User: The target is the UPF0125 protein C41B8_12195 from Salinisphaera, possibly just one domain, and the binder is a nanobody.

Target sequence: MSEQPSKRVEVVFALPGRCWRENVSVPVDADAQAVAEASGLAMVCREATGRGPAAYGVYGRKINAADVVGDGQRLELYRPLTVDPRERRRRRTEKT

Starting nanobody: QVQLAESGGGLVQAGGSLRLSCAASGRTSDTPGVGWFRQAPGKERDFVAGITRSGRDTYYADSVKGRFTITRDNYKNTLYLQMDSLKPEDTAVYYCKGLSEEEGSEEGSLVWGQGTLVTVSS

A model of the two together, with the target as the first chain:
């Protein structure tokens, strides 16, 4: 059965001194959050900061996690501002 | 260069179980550490499960929560995916994905394994 229509999106995630780029093929209706997850860069963000991306952007414009990203666009993942160590520690404790 | 090798796929009846392994080899200072993805026939590759390098935090796609368990053995540089209560919709090629982190490089990269086929028959 059926192929879903798809799109290609470049996903980027940056930290001081490090940058990841991944091209990903996703269903055309995939929103920013789904694209970030499919790229693996949402996991890179979790590994690096203890939290998922705080925000998303397309060519310098902020978009919502639920906004659909266009075919051929570049999705930017913004790291969280890590000003709440209690939140990061609580999440880790709950997973043990 | 890091190379990832998945194994453990095969044909299984619905309700059955499989355990996938992803072993890292080659030059790396780090263990493989992002997780598992799958691509079903006619669909795009999708996230299944992730685990941090410390092994303390795990993440699952909603469709597999309660049925799949991701673990890692940092001594062996191996990720595992235990798949229980398998359904026909779990049929896919399963890929592990890892970070390739080379000291002194500004650009990180993700590496994919070759994939292992899981077929769940009804």
């Amino acid at each position: 059965m059926s192929e879903q229509p798809s799109k290609r999106v470049e996903v980027v995630f940056a930290l001081p001194g490090r940058c990841w780029r991944e091209n990903v093929s996703v269903p055309v209706d995939a929103d920013a959050q789904a694209v970030a997850e499919a790229s693996g860069l949402a996991m890179v963000c979790r590994e690096a900061t203890g939290r998922g991306p705080a925000a998303y952007g397309v060519y310098g414009r902020k978009i919502n996690a639920a906004d659909v990203v266009g075919d051929g666009q570049r999705l930017e993942l913004y790291r969280p501002l890590t000003v709440d160590p209690r939140e990061r520690r609580r999440r880790r404790t709950e997973k043990t | 260069q890091v190379q990832l090798a998945e194994s453990g796929g095969g044909l299984v009846q619905a309700g059955g179980s499989l355990r996938l392994s992803c072993a890292a080899s080659g030059r790396t200072s780090d263990t493989p550490g992002v997780g598992w993805f799958r691509q079903a026939p006619g669909k795009e590759r999708d996230f299944v499960a992730g685990i941090t390098r410390s092994g303390r935090d795990t993440y699952y796609a909603d469709s597999v929560k309660g049925r799949f368990t991701i673990t890692r053995d940092n001594y062996k540089n191996t990720l595992y995916l235990q798949m229980d209560s398998l359904k026909p919709e779990d049929t896919a090629v399963y890929y592990c994905k890892g970070l390739s982190e080379e000291e002194g490089s500004e650009e990180g990269s993700l590496v994919w394994g070759q994939g292992t086929l899981v077929t769940v028959s009804s």

What is the site like?

Reply: It spans target strand residues Cys19, Trp20 and Glu22 and a largely helical stretch from Glu37 to Glu47, with further contacts around Ser6 and Ser25. Numbering is sequential along each chain, not an antibody scheme. All structures and outcomes here are predicted, not measured. Each candidate is built on and compared with the baseline, the best design so far.

User: Binder Ile51, in CDR2, grazes target Met43. What does Ile51→Tyr do?

Reply: The modelled interaction gets much weaker. No reliable pose emerges, so contacts cannot explain why.

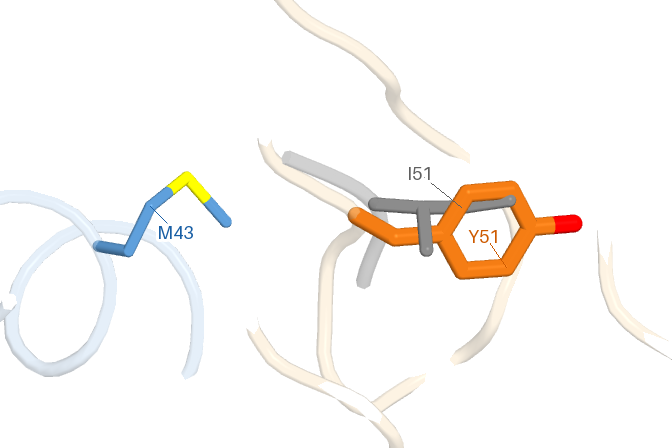
Ile51→Tyr overlaid on the earlier pose near target Met43, with the old side chain gray, the new orange and target residues blue. Dashes in these pictures mark polar contacts in a single prediction; some don't hold up in repeat predictions, and the text doesn't count them.

User: In CDR3, Gly108 forms a backbone hydrogen bond with target Cys19. What about Gly108→Val?

Reply: It is expected to reduce affinity sharply. The binder's placement becomes uncertain; perhaps pairing with that strand leaves no room for a side chain.

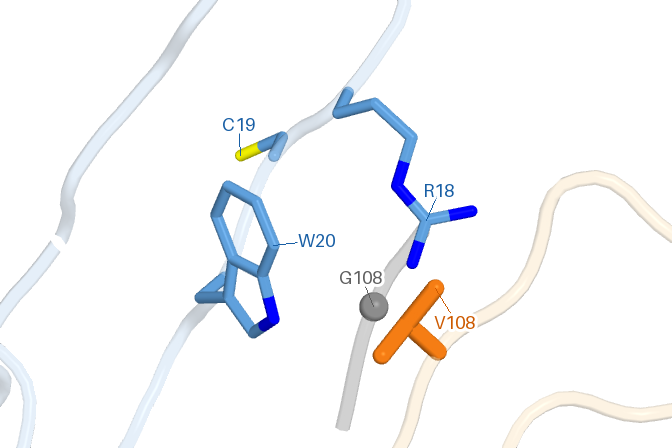
Gly108→Val overlaid on the earlier pose, with target Arg18, Cys19 and Trp20.

User: And Ile51→Val, Arg56→Tyr and Asp57→Tyr? Only Ile51 has a steady contact, lightly with target Met43.

Reply: This candidate is a far poorer predicted binder. It has no dependable pose, and no single mutation can be blamed.

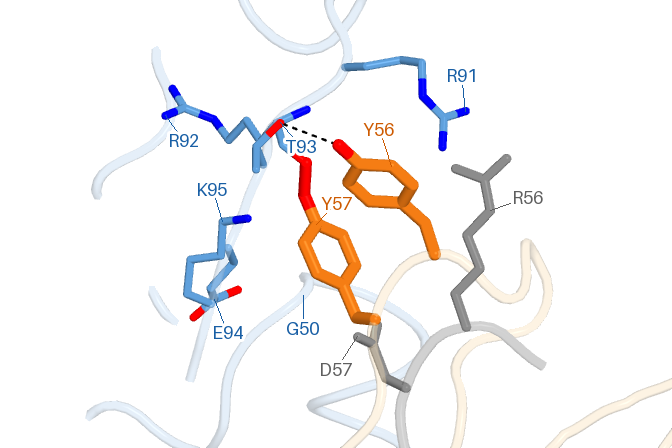
Arg56→Tyr and Asp57→Tyr, with target Gly50 and Arg91 through Lys95.

User: Ile51, Glu107 and Ser109 brush target Met43, Cys19 and the Trp20/Glu22 pair, respectively. How do Ile51→Leu, Glu107→Ser and Ser109→Phe fare?

Reply: Predicted affinity falls steeply. Without a trustworthy complex, the cause stays open.

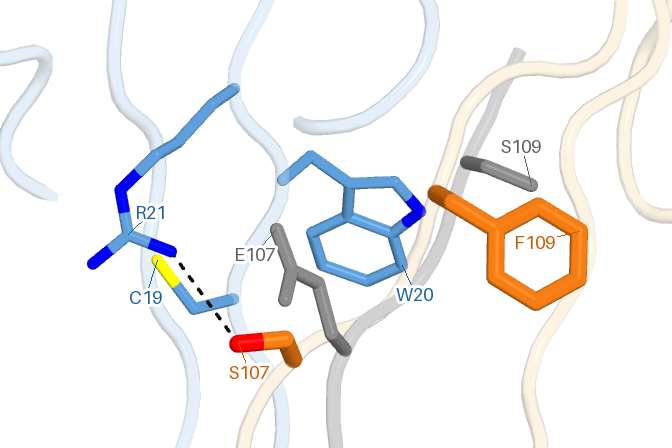
Glu107→Ser and Ser109→Phe, with target Cys19, Trp20 and Arg21.

User: Leu110 rests against target Glu22, Gly40 and Leu41, and its backbone hydrogen-bonds to Glu22. What if Leu110→Gly joins Ile51→Val and Asp57→Glu?

Reply: Modelled binding is much weaker, with no settled pose. Losing leucine's hydrophobic packing is a plausible cause, though it is not isolated.

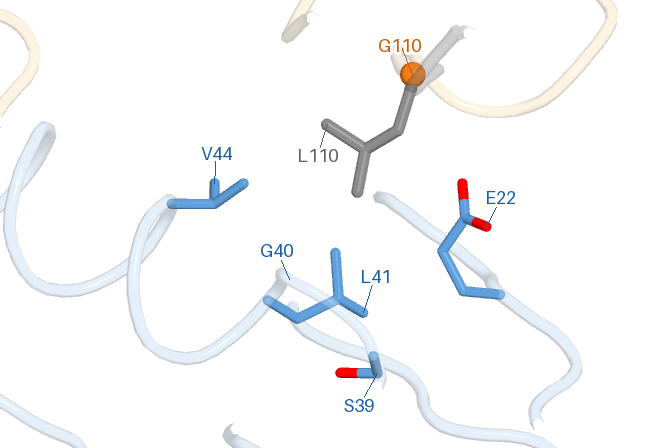
Leu110→Gly overlaid on the earlier pose, with target Glu22, Gly40, Leu41 and Val44.

User: Asp57 has no lasting target contact. What about Asp57→Met alone?

Reply: A large loss of affinity is expected, and the model cannot place the binder reliably. The contacts offer no explanation.

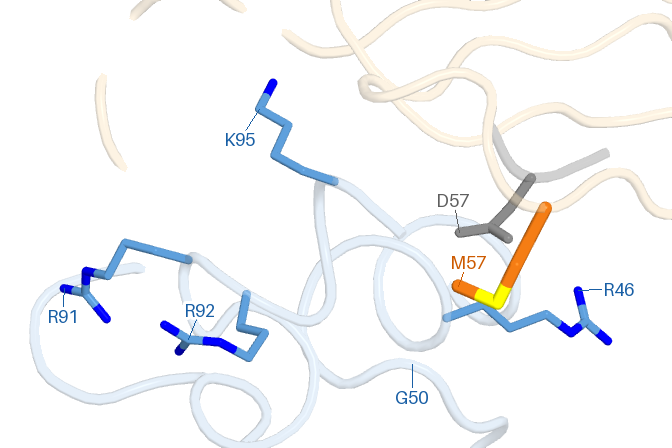
Asp57→Met, with target Arg46, Gly50, Arg91, Arg92 and Lys95.

User: Pro32, in CDR1, also lacks a steady contact. What does Pro32→Tyr do?

Reply: The modelled interaction gets stronger, and this becomes the baseline. Tyr32 lies against target Glu47 and hydrogen-bonds to it, although binder Val34 loosens from target Met43. Tyrosine's reach and hydroxyl probably provide a hold that proline cannot.

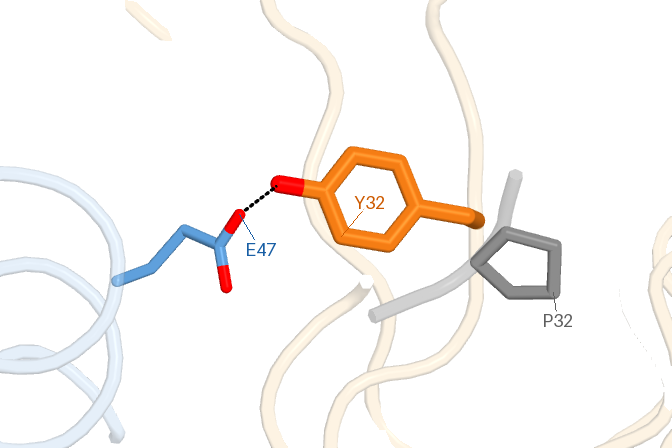
Pro32→Tyr, with target Glu47.

User: Glu106 bonds backbone to backbone with target Cys19. And Glu106→Pro?

Reply: Predicted affinity is about the same, so the baseline stays. The bond survives, presumably because it does not need the glutamate side chain, while binder Leu110 loses its packing against target Val44.

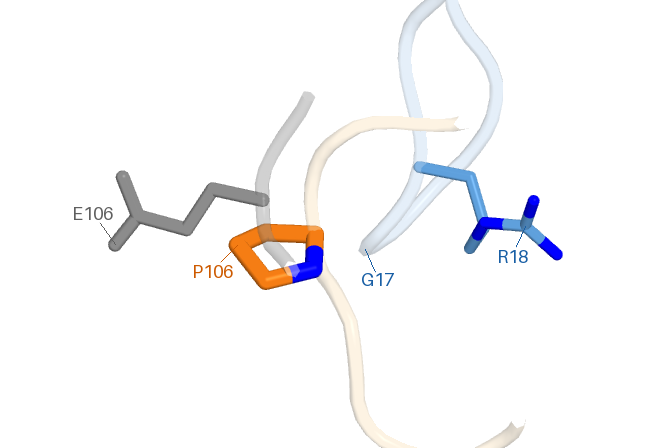
Glu106→Pro, with target Gly17 and Arg18.

User: Glu101 forms a salt bridge with target Arg18, Ser105 skims target Gly17 and Arg18, and Ser109 skims target Trp20. What about Glu101→Thr, Ser105→Gly and Ser109→Asn?

Reply: Together they make a much poorer predicted binder. Of the three, only Asn109 keeps its light contact. Binder Leu99 also loses its packing on target Trp20, and Glu106 its bond to target Cys19, suggesting that CDR3 loosens along the strand.

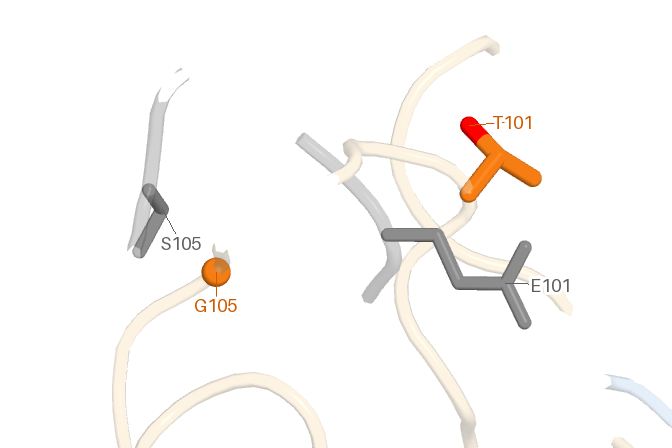
Glu101→Thr and Ser105→Gly, with the old binder overlaid on the new pose and no target residue close enough to draw.

User: Val34 grazes target Met43, Tyr59 lies against target Met43 and Arg46, and Gly108 pairs with target Cys19. What follows from Val34→Tyr, Tyr59→Val and Gly108→Met?

Reply: Computed binding weakens greatly, leaving no credible pose. Replacing Gly108 may suffice, but the effects cannot be separated.

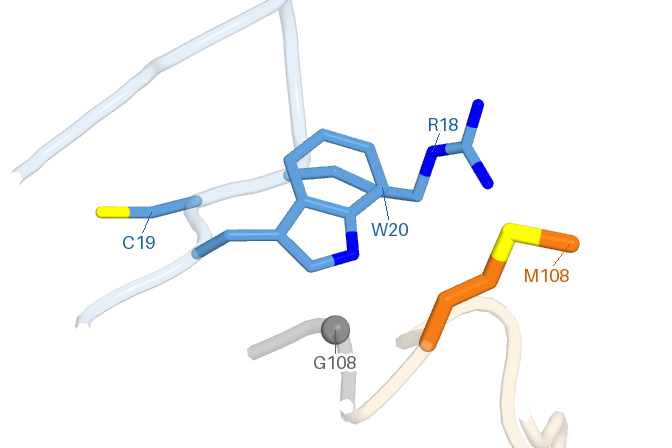
Gly108→Met overlaid on the earlier pose, with target Arg18, Cys19 and Trp20.

User: The binder's Gly50 just reaches target Met43. How does Gly50→Asn fare?

Reply: It is expected to reduce affinity severely. Asn50 packs against target Met43, as Val34 now does, and hydrogen-bonds to target Arg46. However, binder Glu44, Tyr59 and Leu99 lose packing with target Pro27, Met43 and Trp20, respectively. The local gain seems to cost the wider fit.

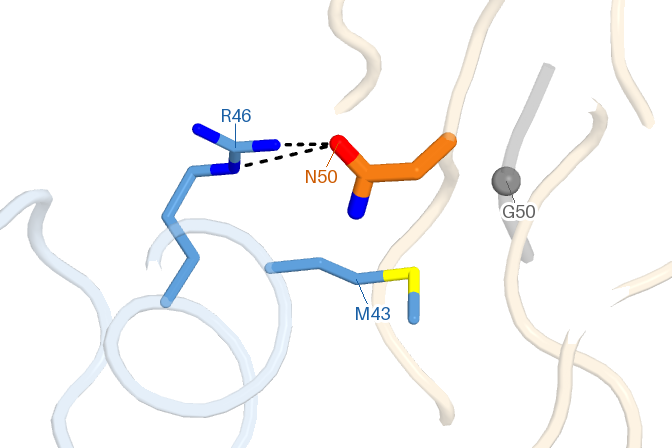
Gly50→Asn, with target Met43 and Arg46.

User: Leu99 sits against target Trp20 and Val44. What about Leu99→Phe?

Reply: The modelled interaction gets weaker. Phe99 keeps both partners and some packing appears elsewhere, but binder Tyr32 loses its hydrogen bond to target Glu47, while Lys97 and Leu110 lose packing with target Gly40 and Val44. The larger ring may displace its neighbours.

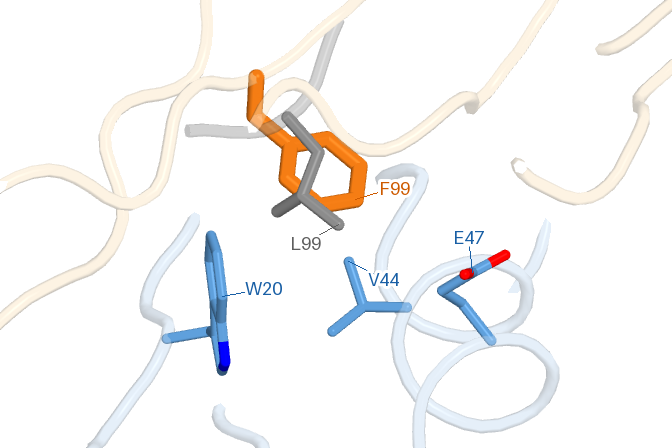
Leu99→Phe, with target Trp20, Val44 and Glu47.

User: Glu107 lightly contacts target Cys19 and Arg21. And Glu107→Ala?

Reply: That gives a poorer predicted binder. Ala107 brushes target Arg18 and Cys19, and binder Leu110 slips from target Val44. Losing a negative charge near the target's arginines may contribute.

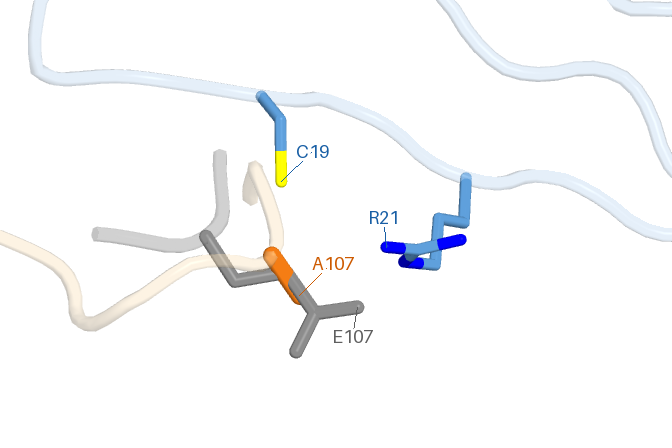
Glu107→Ala, with target Cys19 and Arg21.

User: Lys97 salt-bridges target Glu22, bonds to the target's Ser39 backbone and packs against its Gly40. Tyr59 and Glu106 still meet target Met43/Arg46 and Cys19. What do Tyr59→Gln, Lys97→Asn and Glu106→Gln do?

Reply: Expected affinity drops greatly, and the pose shifts. Gln106 keeps the backbone bond, but Gln59 retains only target Arg46, and Asn97 merely grazes target Gly40. Binder Leu99 and Leu110 lose packing too. A short, neutral asparagine cannot form the salt bridge, which probably accounts for part of the loss.

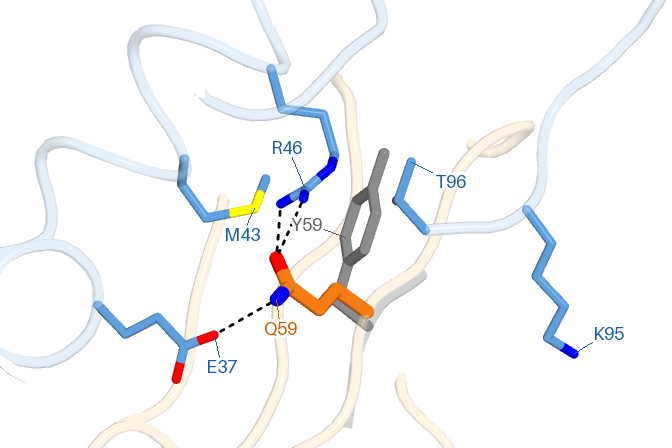
Tyr59→Gln, with target Glu37, Met43 and Arg46.

User: What about Gly108→Lys, at the backbone pairing with target Cys19?

Reply: It is a far poorer predicted binder, with no convincing placement. Valine and lysine differ chemically yet fare alike, suggesting that glycine's small size or flexibility matters.

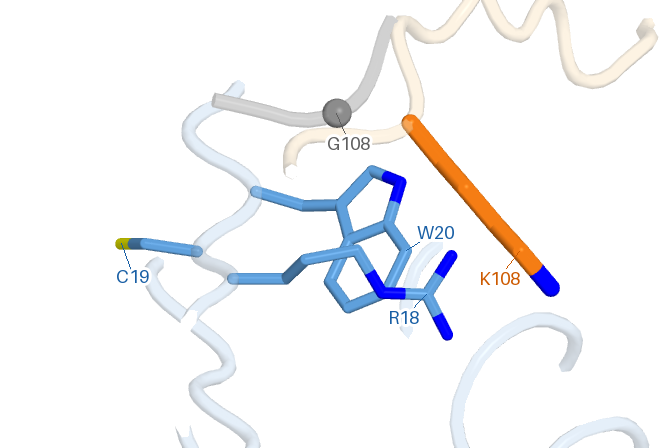
Gly108→Lys overlaid on the earlier pose, with target Arg18, Cys19 and Trp20.

User: Val34 has a glancing contact with target Met43. What does Val34→Ile do?

Reply: It is expected to enhance affinity, and joins Tyr32 in the baseline. Ile34 lightly touches target Gly40, Met43 and Val44. Binder Leu110 gains packing with target Trp20 and Gly40, while Lys97 loses its packing with the latter. One extra methyl group may make this hydrophobic patch fit more snugly.

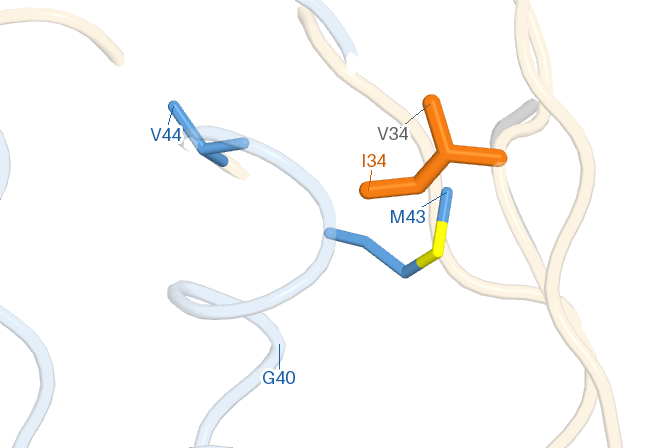
Val34→Ile, with target Gly40, Met43 and Val44.

User: Ile34 has those light contacts, Glu106 pairs with target Cys19, and Leu110 nestles among target Trp20, Glu22, Gly40, Leu41 and Val44. How about Ile34→Met, Glu106→Pro and Leu110→Phe?

Reply: The modelled interaction gets far weaker, and the pose is unresolved. Phenylalanine may crowd leucine's niche, though the other mutations could contribute.

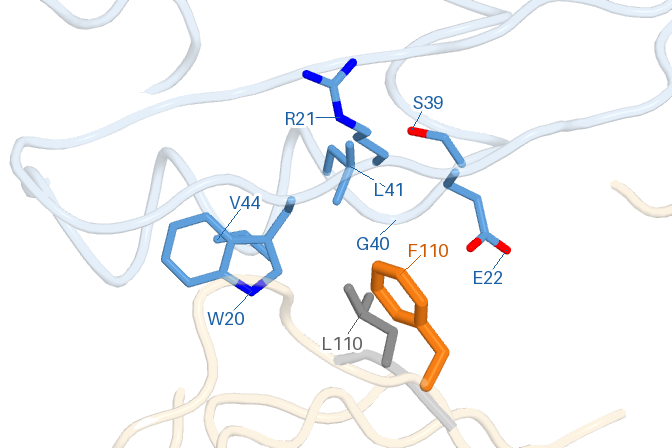
Leu110→Phe, with target Trp20, Glu22, Gly40, Leu41 and Val44.

User: And Glu106→Pro alone on this baseline, at that same Cys19 pairing?

Reply: Predicted binding is essentially unchanged, so Glu106 stays. The backbone bond persists, and binder Lys97 regains packing with target Gly40. This points to Met34, Phe110 or both in the preceding loss.

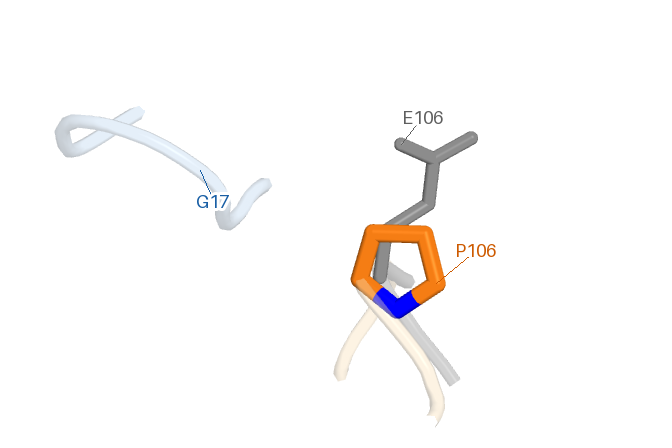
Glu106→Pro, with target Gly17.

User: Thr52 skims target Met43 and Glu47, Lys97 holds target Glu22 and Ser39, and Ser100 has no steady partner. What about Thr52→Ile, Lys97→Arg and Ser100→Leu?

Reply: This candidate is a better predicted binder, and all three carry forward. Ile52 packs against target Arg46 and Glu47, Arg97 preserves the salt bridge and hydrogen bond, and Leu100 brushes target Arg18. Binder Leu110 loses packing with target Leu41. Added helix packing with the charge retained may explain the gain, but no mutation earns sole credit.

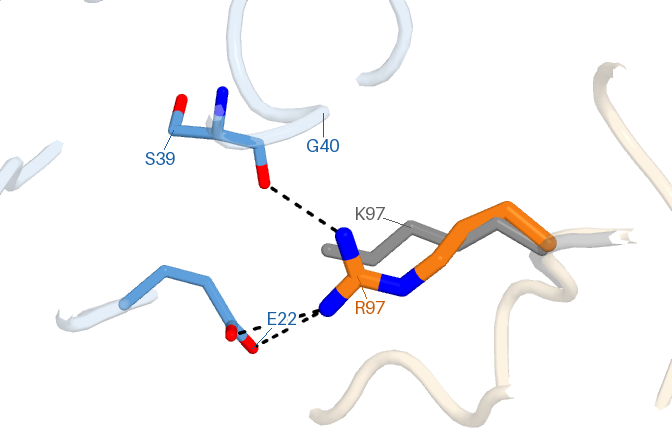
Lys97→Arg, with target Glu22, Ser39 and Gly40.

User: Which design is best overall?

Reply: The one carrying Pro32→Tyr, Val34→Ile, Thr52→Ile, Lys97→Arg and Ser100→Leu. It is a far better predicted binder than the start, with a confidently modelled interface.

Final sequence: QVQLAESGGGLVQAGGSLRLSCAASGRTSDTYGIGWFRQAPGKERDFVAGIIRSGRDTYYADSVKGRFTITRDNYKNTLYLQMDSLKPEDTAVYYCRGLLEEEGSEEGSLVWGQGTLVTVSS

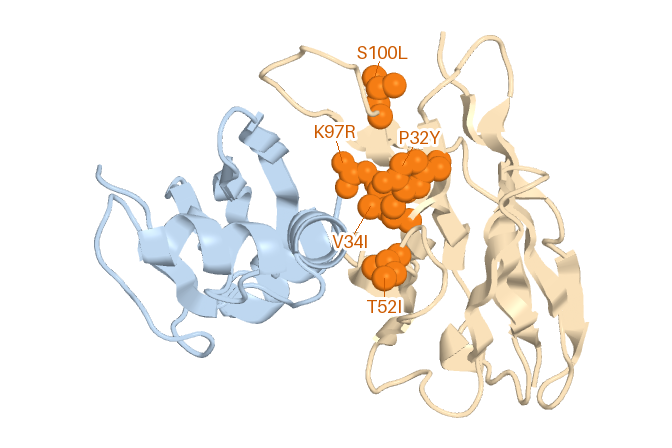
The final complex, with the target pale blue, the binder pale orange and side chains that differ from the start as orange spheres.

User: What does this target want from a binder?

Reply: Along the target's strand, the predictions favor backbone pairing with Cys19 through binder positions 106 and 108, with glutamate or proline at 106 and glycine at 108. They also favor a positive residue at 97 facing target Glu22, leucines at 99 and 110 against target Trp20, and probably acidic residues at 101 and 107.

Along the helix, they favor binder Tyr32 bonding to target Glu47, isoleucine at 34 and possibly 52, and Tyr59 over target Met43 and Arg46. Framework Phe37, Phe47, Lys43 and Glu44 add contacts, though no candidate varies them.

The predictions argue against replacing binder Gly108, adding bulk at 50, 51 or 99, or assuming that a residue without steady contacts, such as Asp57, is free to change.